# Nanobody substitutions against a bacterial YdhG-like domain-containing protein

Target, YdhG-like domain-containing protein: MERVPQSIDDYIVQFPPETQKILQQVRETIKQAAPQAKEVISYKMPAFKQKSILVYFAAYTKHIGFYPTGSGIEAFKQEFENFKWSKGAVQFPISQPMPLGLIARITKFRVEQDSIKK

Starting nanobody, numbered sequentially along the chain: EVQLVESGGGLVQPGGSLTLSCAASGFTSDYGLMAWYRQAPGKKRELVAYIIFEDIIDYMDSVKGRFTISRDNAKNSVYLQMNSLRAEDTAVYYCAKKDDEDLGEDPDDFLYWGQGTLVTVSS

Backbone model:
Amino acid sequence: MERVPQSIDDYIVQFPPETQKILQQVRETIKQAAPQAKEVISYKMPAFKQKSILVYFAAYTKHIGFYPTGSGIEAFKQEFENFKWSKGAVQFPISQPMPLGLIARITKFRVEQDSIKK
Amino acid sequence: EVQLVESGGGLVQPGGSLTLSCAASGFTSDYGLMAWYRQAPGKKRELVAYIIFEDIIDYMDSVKGRFTISRDNAKNSVYLQMNSLRAEDTAVYYCAKKDDEDLGEDPDDFLYWGQGTLVTVSS
Repeated sequence: MERVPQSIDDYIVQFPPETQKILQQVRETIKQAAPQAKEVISYKMPAFKQKSILVYFAAYTKHIGFYPTGSGIEAFKQEFENFKWSKGAVQFPISQPMPLGLIARITKFRVEQDSIKK
Repeated sequence: EVQLVESGGGLVQPGGSLTLSCAASGFTSDYGLMAWYRQAPGKKRELVAYIIFEDIIDYMDSVKGRFTISRDNAKNSVYLQMNSLRAEDTAVYYCAKKDDEDLGEDPDDFLYWGQGTLVTVSS
């Protein structure tokens, strides 16, 4: 039975321990980069929201999907040489060190974009 | 000018199949959430399926396993493959789109809708 998680904690507990550790690292990195954002679940996955959703993330069998919107991808696509990415998404393989510094920088960019919005 | 144009509706027997298409035009970004809704006579419009960024997909429970949503970003199009159709699937099917910066928590506030395409499942 597949249900909608009620929180990011509720989402994370569904995964194997190694994946839970990675998800907590990603979550904490985003939280530190966007200290005013609240944690939400949107479209059944973790997200961080200020005025609008800044970023989403999700775990898959072999990677973490990171969804900083199209503008987040466009601004940082030159740093995605070694990752699979598309116009709104980038994949970070679980088999490699998680690029937490990059995640933080993309998140801070999204924070700045959102602060300019009305 | 922004437009969403649905096609592929028609009359089909129970157990049959149809493929719906939705072509988007006039968008500066072809990215974000695209969705299929349906509305049967006398009922509220309900979300059938959505796709975000090509790899985030969900379905309403009653169509799970029978319907498949997909998109072709090169054609700025979204599709709904409907298999094992039932009389309860009879409805007008609408395509909807949100920009990726406006996804939010609730799908009910779509700004862009198509005109709909009728699917009738009848013996």

All structures and effects described here were predicted by computation, and none rests on a binding measurement.

## CDR1 and its partner loops

Variant 1 combined p.Tyr31Ala, p.Asp55Asn and p.Asp100Gly in the binder. Tyr31 had rested against target Lys87 and Gly88, while Asp55 had grazed target Tyr60, Tyr67 and Gln91, and Asp100 target Gly70. When these substitutions were introduced, the prediction was looser binding. No reliable pose emerged, so the cost could not be traced to any one change. The starting design remained the current lead.

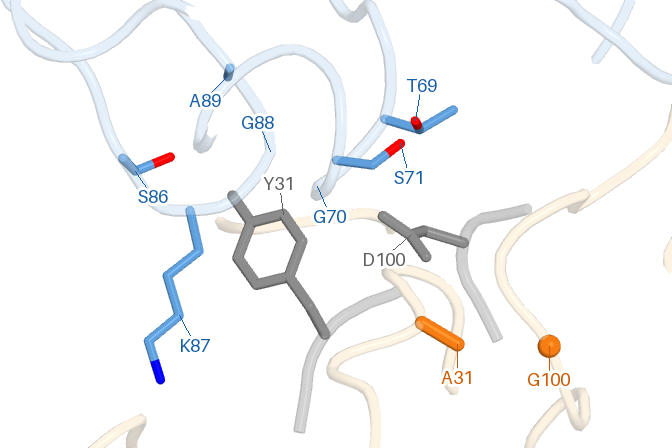
Substitutions p.Tyr31Ala and p.Asp100Gly are laid onto the earlier pose near target Gly70, Lys87 and Gly88, with old side chains gray, new ones orange and target residues blue. The close-ups each come from a single predicted structure, whose polar contacts are dashed; the description keeps to bonds found in a majority of the models.

Variant 2 paired p.Tyr31Phe, which removed the hydroxyl from the ring beside target Lys87 and Gly88, with p.Ile52Phe, which enlarged a side chain lying against target Tyr43. With both made, the binder was predicted to bind worse, and the lead was unchanged. The pose was again uncertain, leaving crowding at target Tyr43 as only a guess.

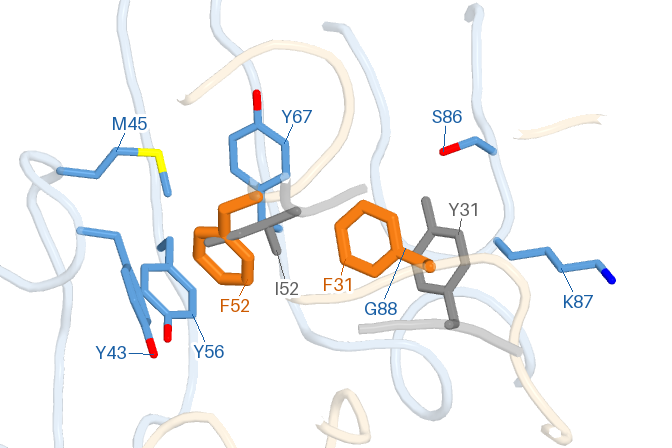
Substitutions p.Tyr31Phe and p.Ile52Phe are shown with target Tyr43, Lys87 and Gly88.

## CDR2 and the target's tyrosines

Variant 3 carried p.Asp55Glu, lengthening a CDR2 side chain that had scarcely reached target Tyr60, Tyr67 and Gln91. Through this substitution, predicted affinity rose. Glu55 lay against target Tyr60 and Tyr67 and hydrogen-bonded to target His63, Tyr67 and Gln91. The charge was unchanged, so the extra methylene probably brought the carboxylate within reach of these strand residues. This variant became the current lead.

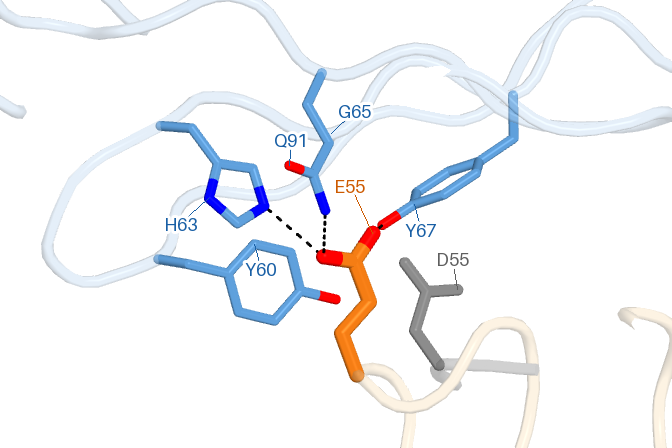
Substitution p.Asp55Glu is shown with target Tyr60, His63, Tyr67 and Gln91.

Variant 4 used p.Tyr50Arg to replace a ring resting on target Tyr43 with a flexible, positive side chain. Once it was introduced, the model gave looser binding. Arg50 still met target Tyr43, and binder Tyr31 gained contact with target Gly70, but binder Glu105 lost its hold on target Ser42, Lys49 and Ile53. The cost in this setting may have come indirectly, through CDR3. The substitution was set aside.

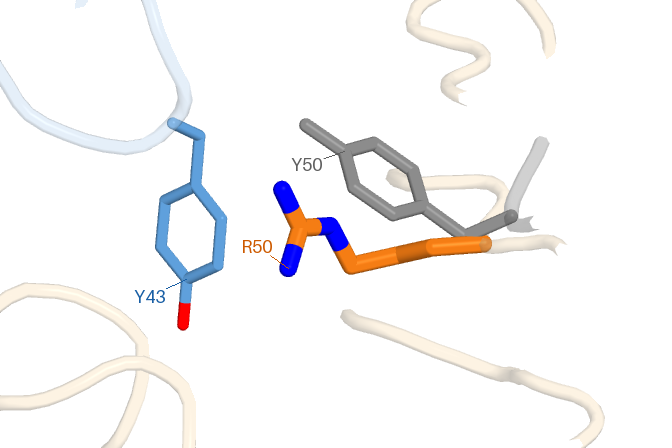
Substitution p.Tyr50Arg is shown beside target Tyr43.

Variant 5 brought together p.Gly32Val, p.Ile56Asn and p.Asp100Glu. Gly32 had made no lasting target contact, Ile56 had leaned on target Met45 and Tyr67, and Asp100 had brushed target Gly70, Lys87 and Gly88. With these changes made, the binder was predicted to bind better, and all three entered the current lead.

Asn56 kept the contact with target Met45 and hydrogen-bonded to target Tyr60 and Tyr67. Glu100 met target Thr69 and bonded to the backbone of target Gly70. The pose also shifted: binder Phe53 left target Gly88 and Ala89 for Met45 and Tyr56, while target Tyr43 gained a hydrogen bond with binder Tyr50 and lost one with binder Leu103. The new polar contacts plausibly helped, though no substitution was isolated.

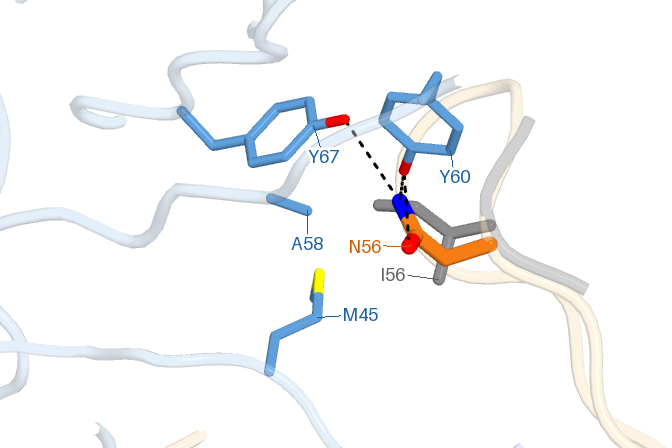
Substitution p.Ile56Asn is shown with target Met45, Tyr60 and Tyr67.

## Around the target's Tyr43 loop

Variant 6 contained p.Glu54Ser, p.Asp58Tyr and p.Leu103Trp. Glu54 had hydrogen-bonded to target Ser86, and Asp58 had formed a salt bridge with target Lys44. Leu103 had nestled against target Tyr43 and Tyr56, with a backbone hydrogen bond to target Ser42. Through these substitutions, computed affinity fell sharply, and none was kept. Loss of the charge pair or the bulk of tryptophan could have been responsible, but there was no dependable pose to check.

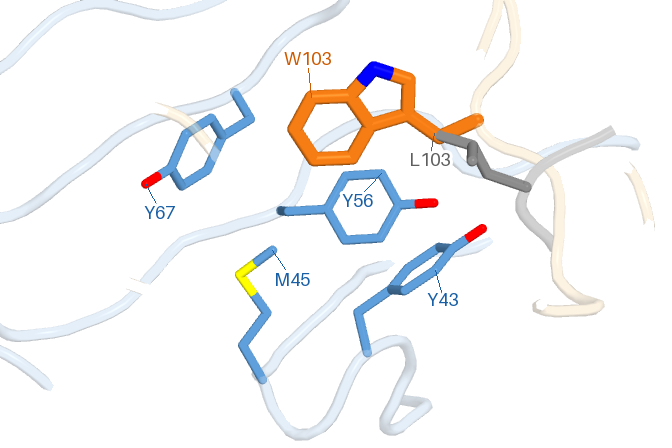
Substitution p.Leu103Trp is shown with target Tyr43, Met45, Tyr56 and Tyr67.

Variant 7 joined p.Met34Glu to p.Tyr50Arg. Met34 had no stable target contact, whereas Tyr50 had rested on target Tyr43 and hydrogen-bonded to its backbone. When the pair was introduced, the prediction was tighter binding, and both passed into the current lead.

Arg50 stayed against target Tyr43, Glu34 made no stable contact, and binder Glu54 lost its bond to target Ser86. These contacts did not explain the gain. Since p.Tyr50Arg alone had been unfavorable earlier, its effect may have depended on Glu34 or the shifted pose, or Glu34 may have outweighed it.

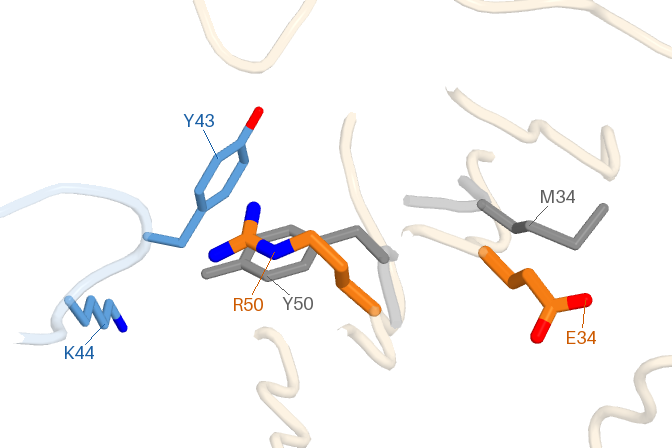
Substitutions p.Tyr50Arg and p.Met34Glu are shown with target Tyr43 and Lys44.

## CDR1 near target Lys87

Variant 8 applied p.Ser29Asp and p.Tyr31Phe to two residues without persistent target contacts in the current lead. With both made, the binder was expected to bind about equally well, so neither was retained. Asp29 formed a salt bridge with target Lys87, Phe31 remained unengaged, and binder Lys64 lost a salt bridge with target Glu2. One charge pair may have offset the other, or both may have mattered little.

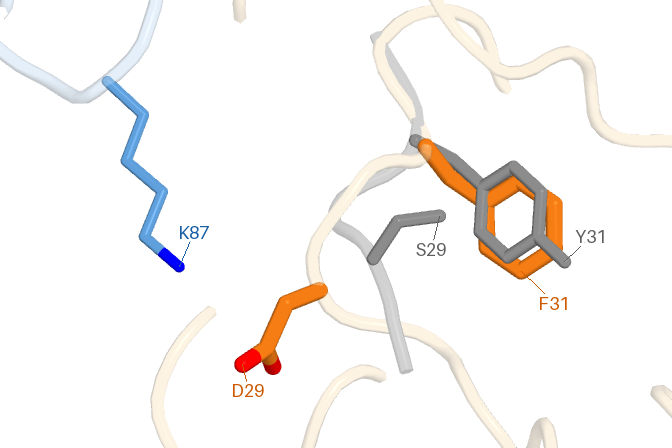
Substitutions p.Ser29Asp and p.Tyr31Phe are shown with target Lys87.

Variant 9 changed the same unengaged serine by p.Ser29Asp alone. With the binder so modified, predicted affinity held roughly steady, and the lead stood. This time Asp29 made no lasting contact, suggesting that its bridge to target Lys87 had been marginal.

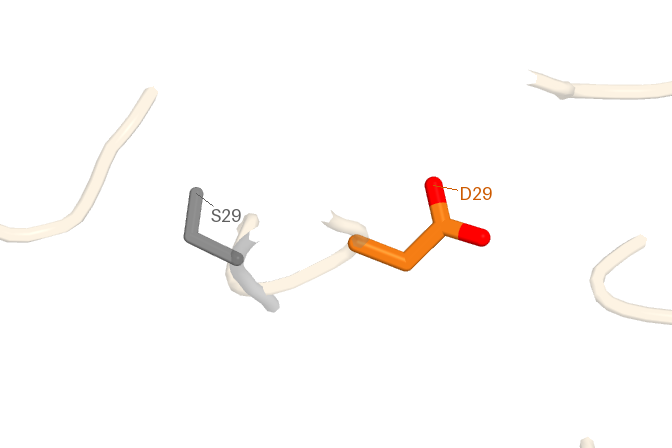
Substitution p.Ser29Asp is shown with no target residue close enough to draw.

## CDR2 and CDR3 across the target's strands and loops

Variant 10 combined the reversions p.Arg50Tyr and p.Glu55Asp with p.Pro107Glu. Arg50 and Pro107 had both touched target Tyr43, and Glu55 had bonded to target His63, Tyr67 and Gln91. Introducing the three gave much looser modelled binding, and they were dropped.

Tyr50 and Glu107 each touched and hydrogen-bonded to target Tyr43, and binder Asn56 regained a bond to target Tyr67, but Asp55 only skimmed target Gln91. In light of variant 3, loss of the Glu55 network was a likely contributor.

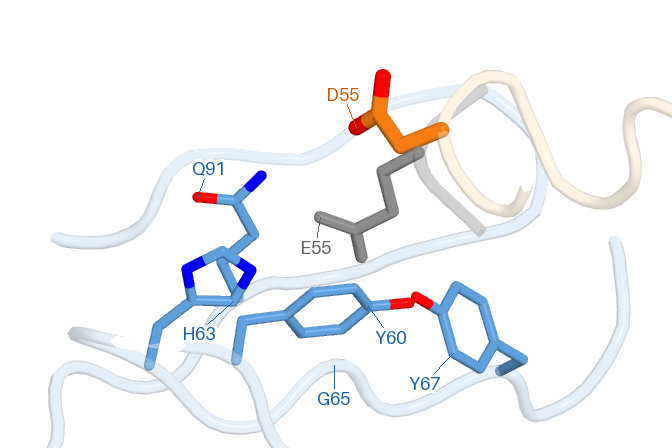
Substitution p.Glu55Asp is shown with target Tyr60, His63, Tyr67 and Gln91.

Variant 11 isolated p.Pro107Glu, replacing the CDR3 proline beside target Tyr43. With this change made, the binder was predicted to bind about as well as before, and the lead kept its proline. Glu107 preserved the contact and added a hydrogen bond to that tyrosine's backbone, perhaps only repaying the cost of shedding water. This pointed to the reversions as the likelier problem in variant 10.

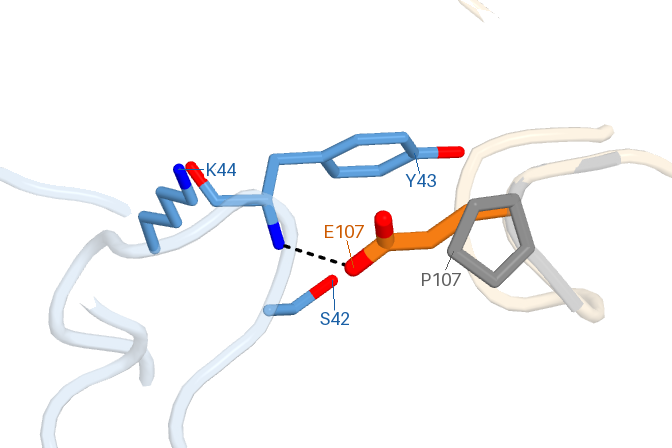
Substitution p.Pro107Glu is shown with target Ser42, Tyr43 and Lys44.

Variant 12 paired p.Phe53Ile with p.Glu55Asn. Phe53 had sat against target Met45, Tyr56 and Tyr67, and Glu55 had bonded to target His63, Tyr67 and Gln91. Through these substitutions, predicted affinity fell steeply, and the lead stood. The binder could not be placed with confidence. Isoleucine lacks a flat aromatic face, and asparagine lacks glutamate's reach and charge, so either could have contributed.

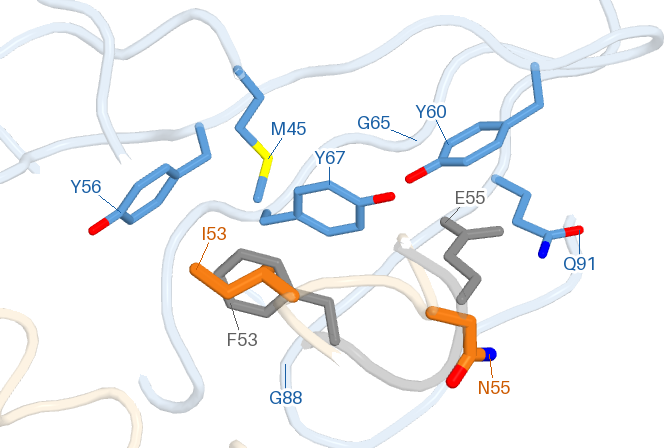
Substitutions p.Phe53Ile and p.Glu55Asn are laid onto the earlier pose near target Met45, Tyr56, Tyr60, Tyr67 and Gln91.

Variant 13 carried p.Asp58Trp and p.Glu100His. Asp58 had paired with target Lys44, while Glu100 had touched target Thr69 and bonded to the backbone of target Gly70. When both were introduced, the prediction was far looser binding, and neither was kept.

Trp58 lay against target Lys44 without a salt bridge, and His100 only brushed target Lys87 and Gly88. Binder Arg50 left target Tyr43 and sat near the like charge of target Lys44, while binder Ile52 lost target Met45. Removing two acids near target lysines probably hurt, though their shares could not be separated.

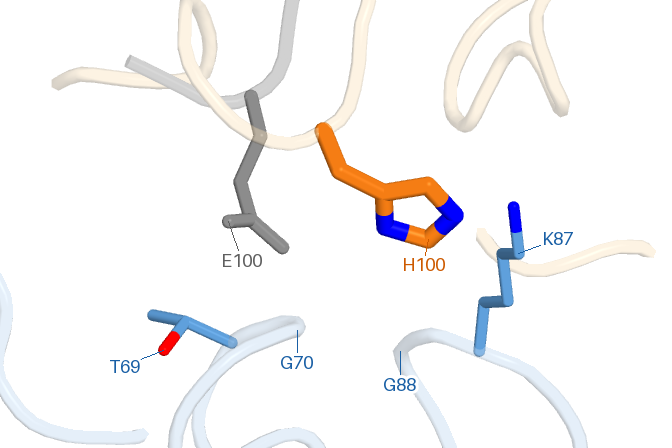
Substitution p.Glu100His is shown with target Thr69, Gly70, Lys87 and Gly88.

## Binder position 56, by target Met45 and Tyr60

Variant 14 combined p.Asn56Gly and p.Leu103Asn. Asn56 had touched target Met45 and hydrogen-bonded to target Tyr60. Leu103 had lain against target Tyr43 and Tyr56, with a backbone bond to the former. With both changes made, the binder was predicted to bind far worse, and the lead was unchanged.

Gly56 hardly reached target Tyr60, and Asn103 offered just a hydrogen bond to target Tyr56. Despite small gains elsewhere, binder Asp30 and Lys64 lost their salt bridges to target Lys87 and Glu2, respectively. Reduced packing at either substituted position was a plausible cause.

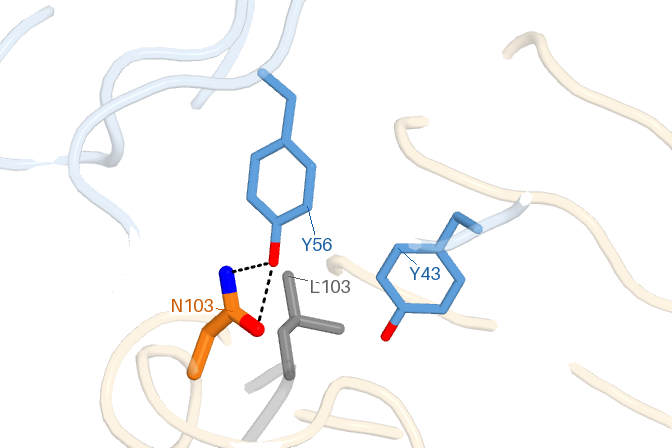
Substitution p.Leu103Asn is shown with target Tyr43 and Tyr56.

Variant 15 used p.Asn56Trp to place a large ring where asparagine had met target Met45 and Tyr60. Through this substitution, computed affinity fell, and it was not carried forward. Trp56 spread over target Lys44, Met45 and Ala58 and bonded to the backbone of target Tyr43, while binder Phe53 gained target Gly88. However, the bond to target Tyr60 disappeared, as did the contact of binder Ile52 with target Met45. The added surface apparently did not make up for them.

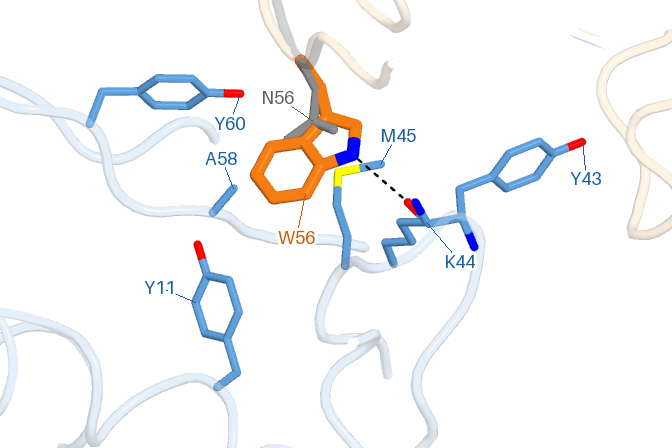
Substitution p.Asn56Trp is shown with target Tyr43, Lys44, Met45, Ala58 and Tyr60.

Variant 16 restored two starting residues through p.Glu55Asp and p.Asn56Ile. Between them, the outgoing side chains had hydrogen-bonded to target Tyr60, His63, Tyr67 and Gln91. Introducing the pair gave much looser predicted binding, and the lead stood.

Asp55 bonded to target Tyr67 and Gln91 but missed His63, and Ile56 rested on target Met45 and Tyr67. Binder Phe53 and Glu54 gained contacts along target Ser86 to Gly88, while binder Ile52, Asp58 and Lys64 each lost one elsewhere. Neither new residue engaged target Tyr60, which may have accounted for part of the drop.

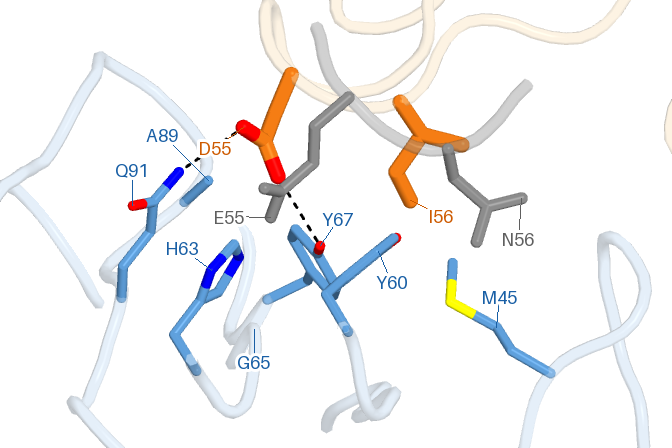
Substitutions p.Glu55Asp and p.Asn56Ile are shown with target Met45, Tyr60, His63, Tyr67 and Gln91.

Variant 17 carried p.Asn56Leu, exchanging the amide beside target Met45 and Tyr60 for a nonpolar group of similar shape. With this substitution made, the binder was predicted to bind far worse, and asparagine was retained. Leu56 still touched target Met45 but could not hydrogen-bond to target Tyr60, and binder Ile52 again lost target Met45. The close match in shape suggested that polarity was what this position needed.

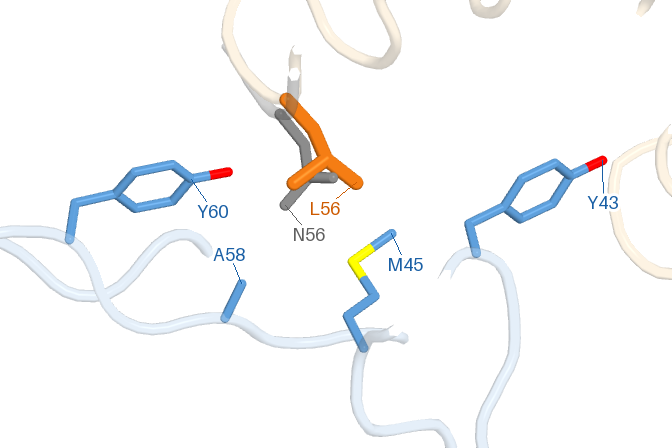
Substitution p.Asn56Leu is shown with target Tyr43, Met45, Ala58 and Tyr60.

## The whole interface

The best design was variant 7, carrying p.Gly32Val, p.Met34Glu, p.Tyr50Arg, p.Asp55Glu, p.Ile56Asn and p.Asp100Glu. It was predicted to bind far better than the starting nanobody, with a confidently modelled interface.

Its sequence: EVQLVESGGGLVQPGGSLTLSCAASGFTSDYVLEAWYRQAPGKKRELVARIIFEENIDYMDSVKGRFTISRDNAKNSVYLQMNSLRAEDTAVYYCAKKDEEDLGEDPDDFLYWGQGTLVTVSS

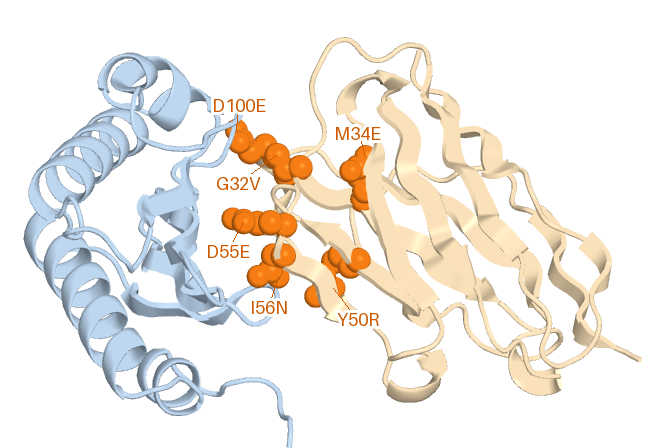
The whole final complex is shown with the target pale blue, the binder pale orange and the side chains that differ from the start as orange spheres.

The predictions favored an interface centered on CDR2. The clearest preferences were glutamate at binder position 55, long enough to reach target His63, Tyr67 and Gln91 together, and a compact, polar asparagine at 56, bonded to target Tyr60. Around them, the favored design held aromatic Phe53 and aliphatic Ile52 and Leu103 against the patch formed by target Tyr43, Met45, Tyr56 and Tyr67. Acids at binder positions 58 and 100 met target Lys44 and the backbone of target Gly70. Those five positions were changed only in combinations, so their individual importance was less certain, and the salt bridge from binder Asp30 to target Lys87 was never tested directly.

The predictions argued against shortening Glu55 or making position 56 hydrophobic or bulky. More tentatively, they disfavored an aromatic residue in place of Asp58 and a large or polar one in place of Leu103. Extra acids at binder positions 29 and 107 brought no clear predicted benefit, and new contacts elsewhere did not compensate for disrupting the hydrogen bonds of Glu55 and Asn56.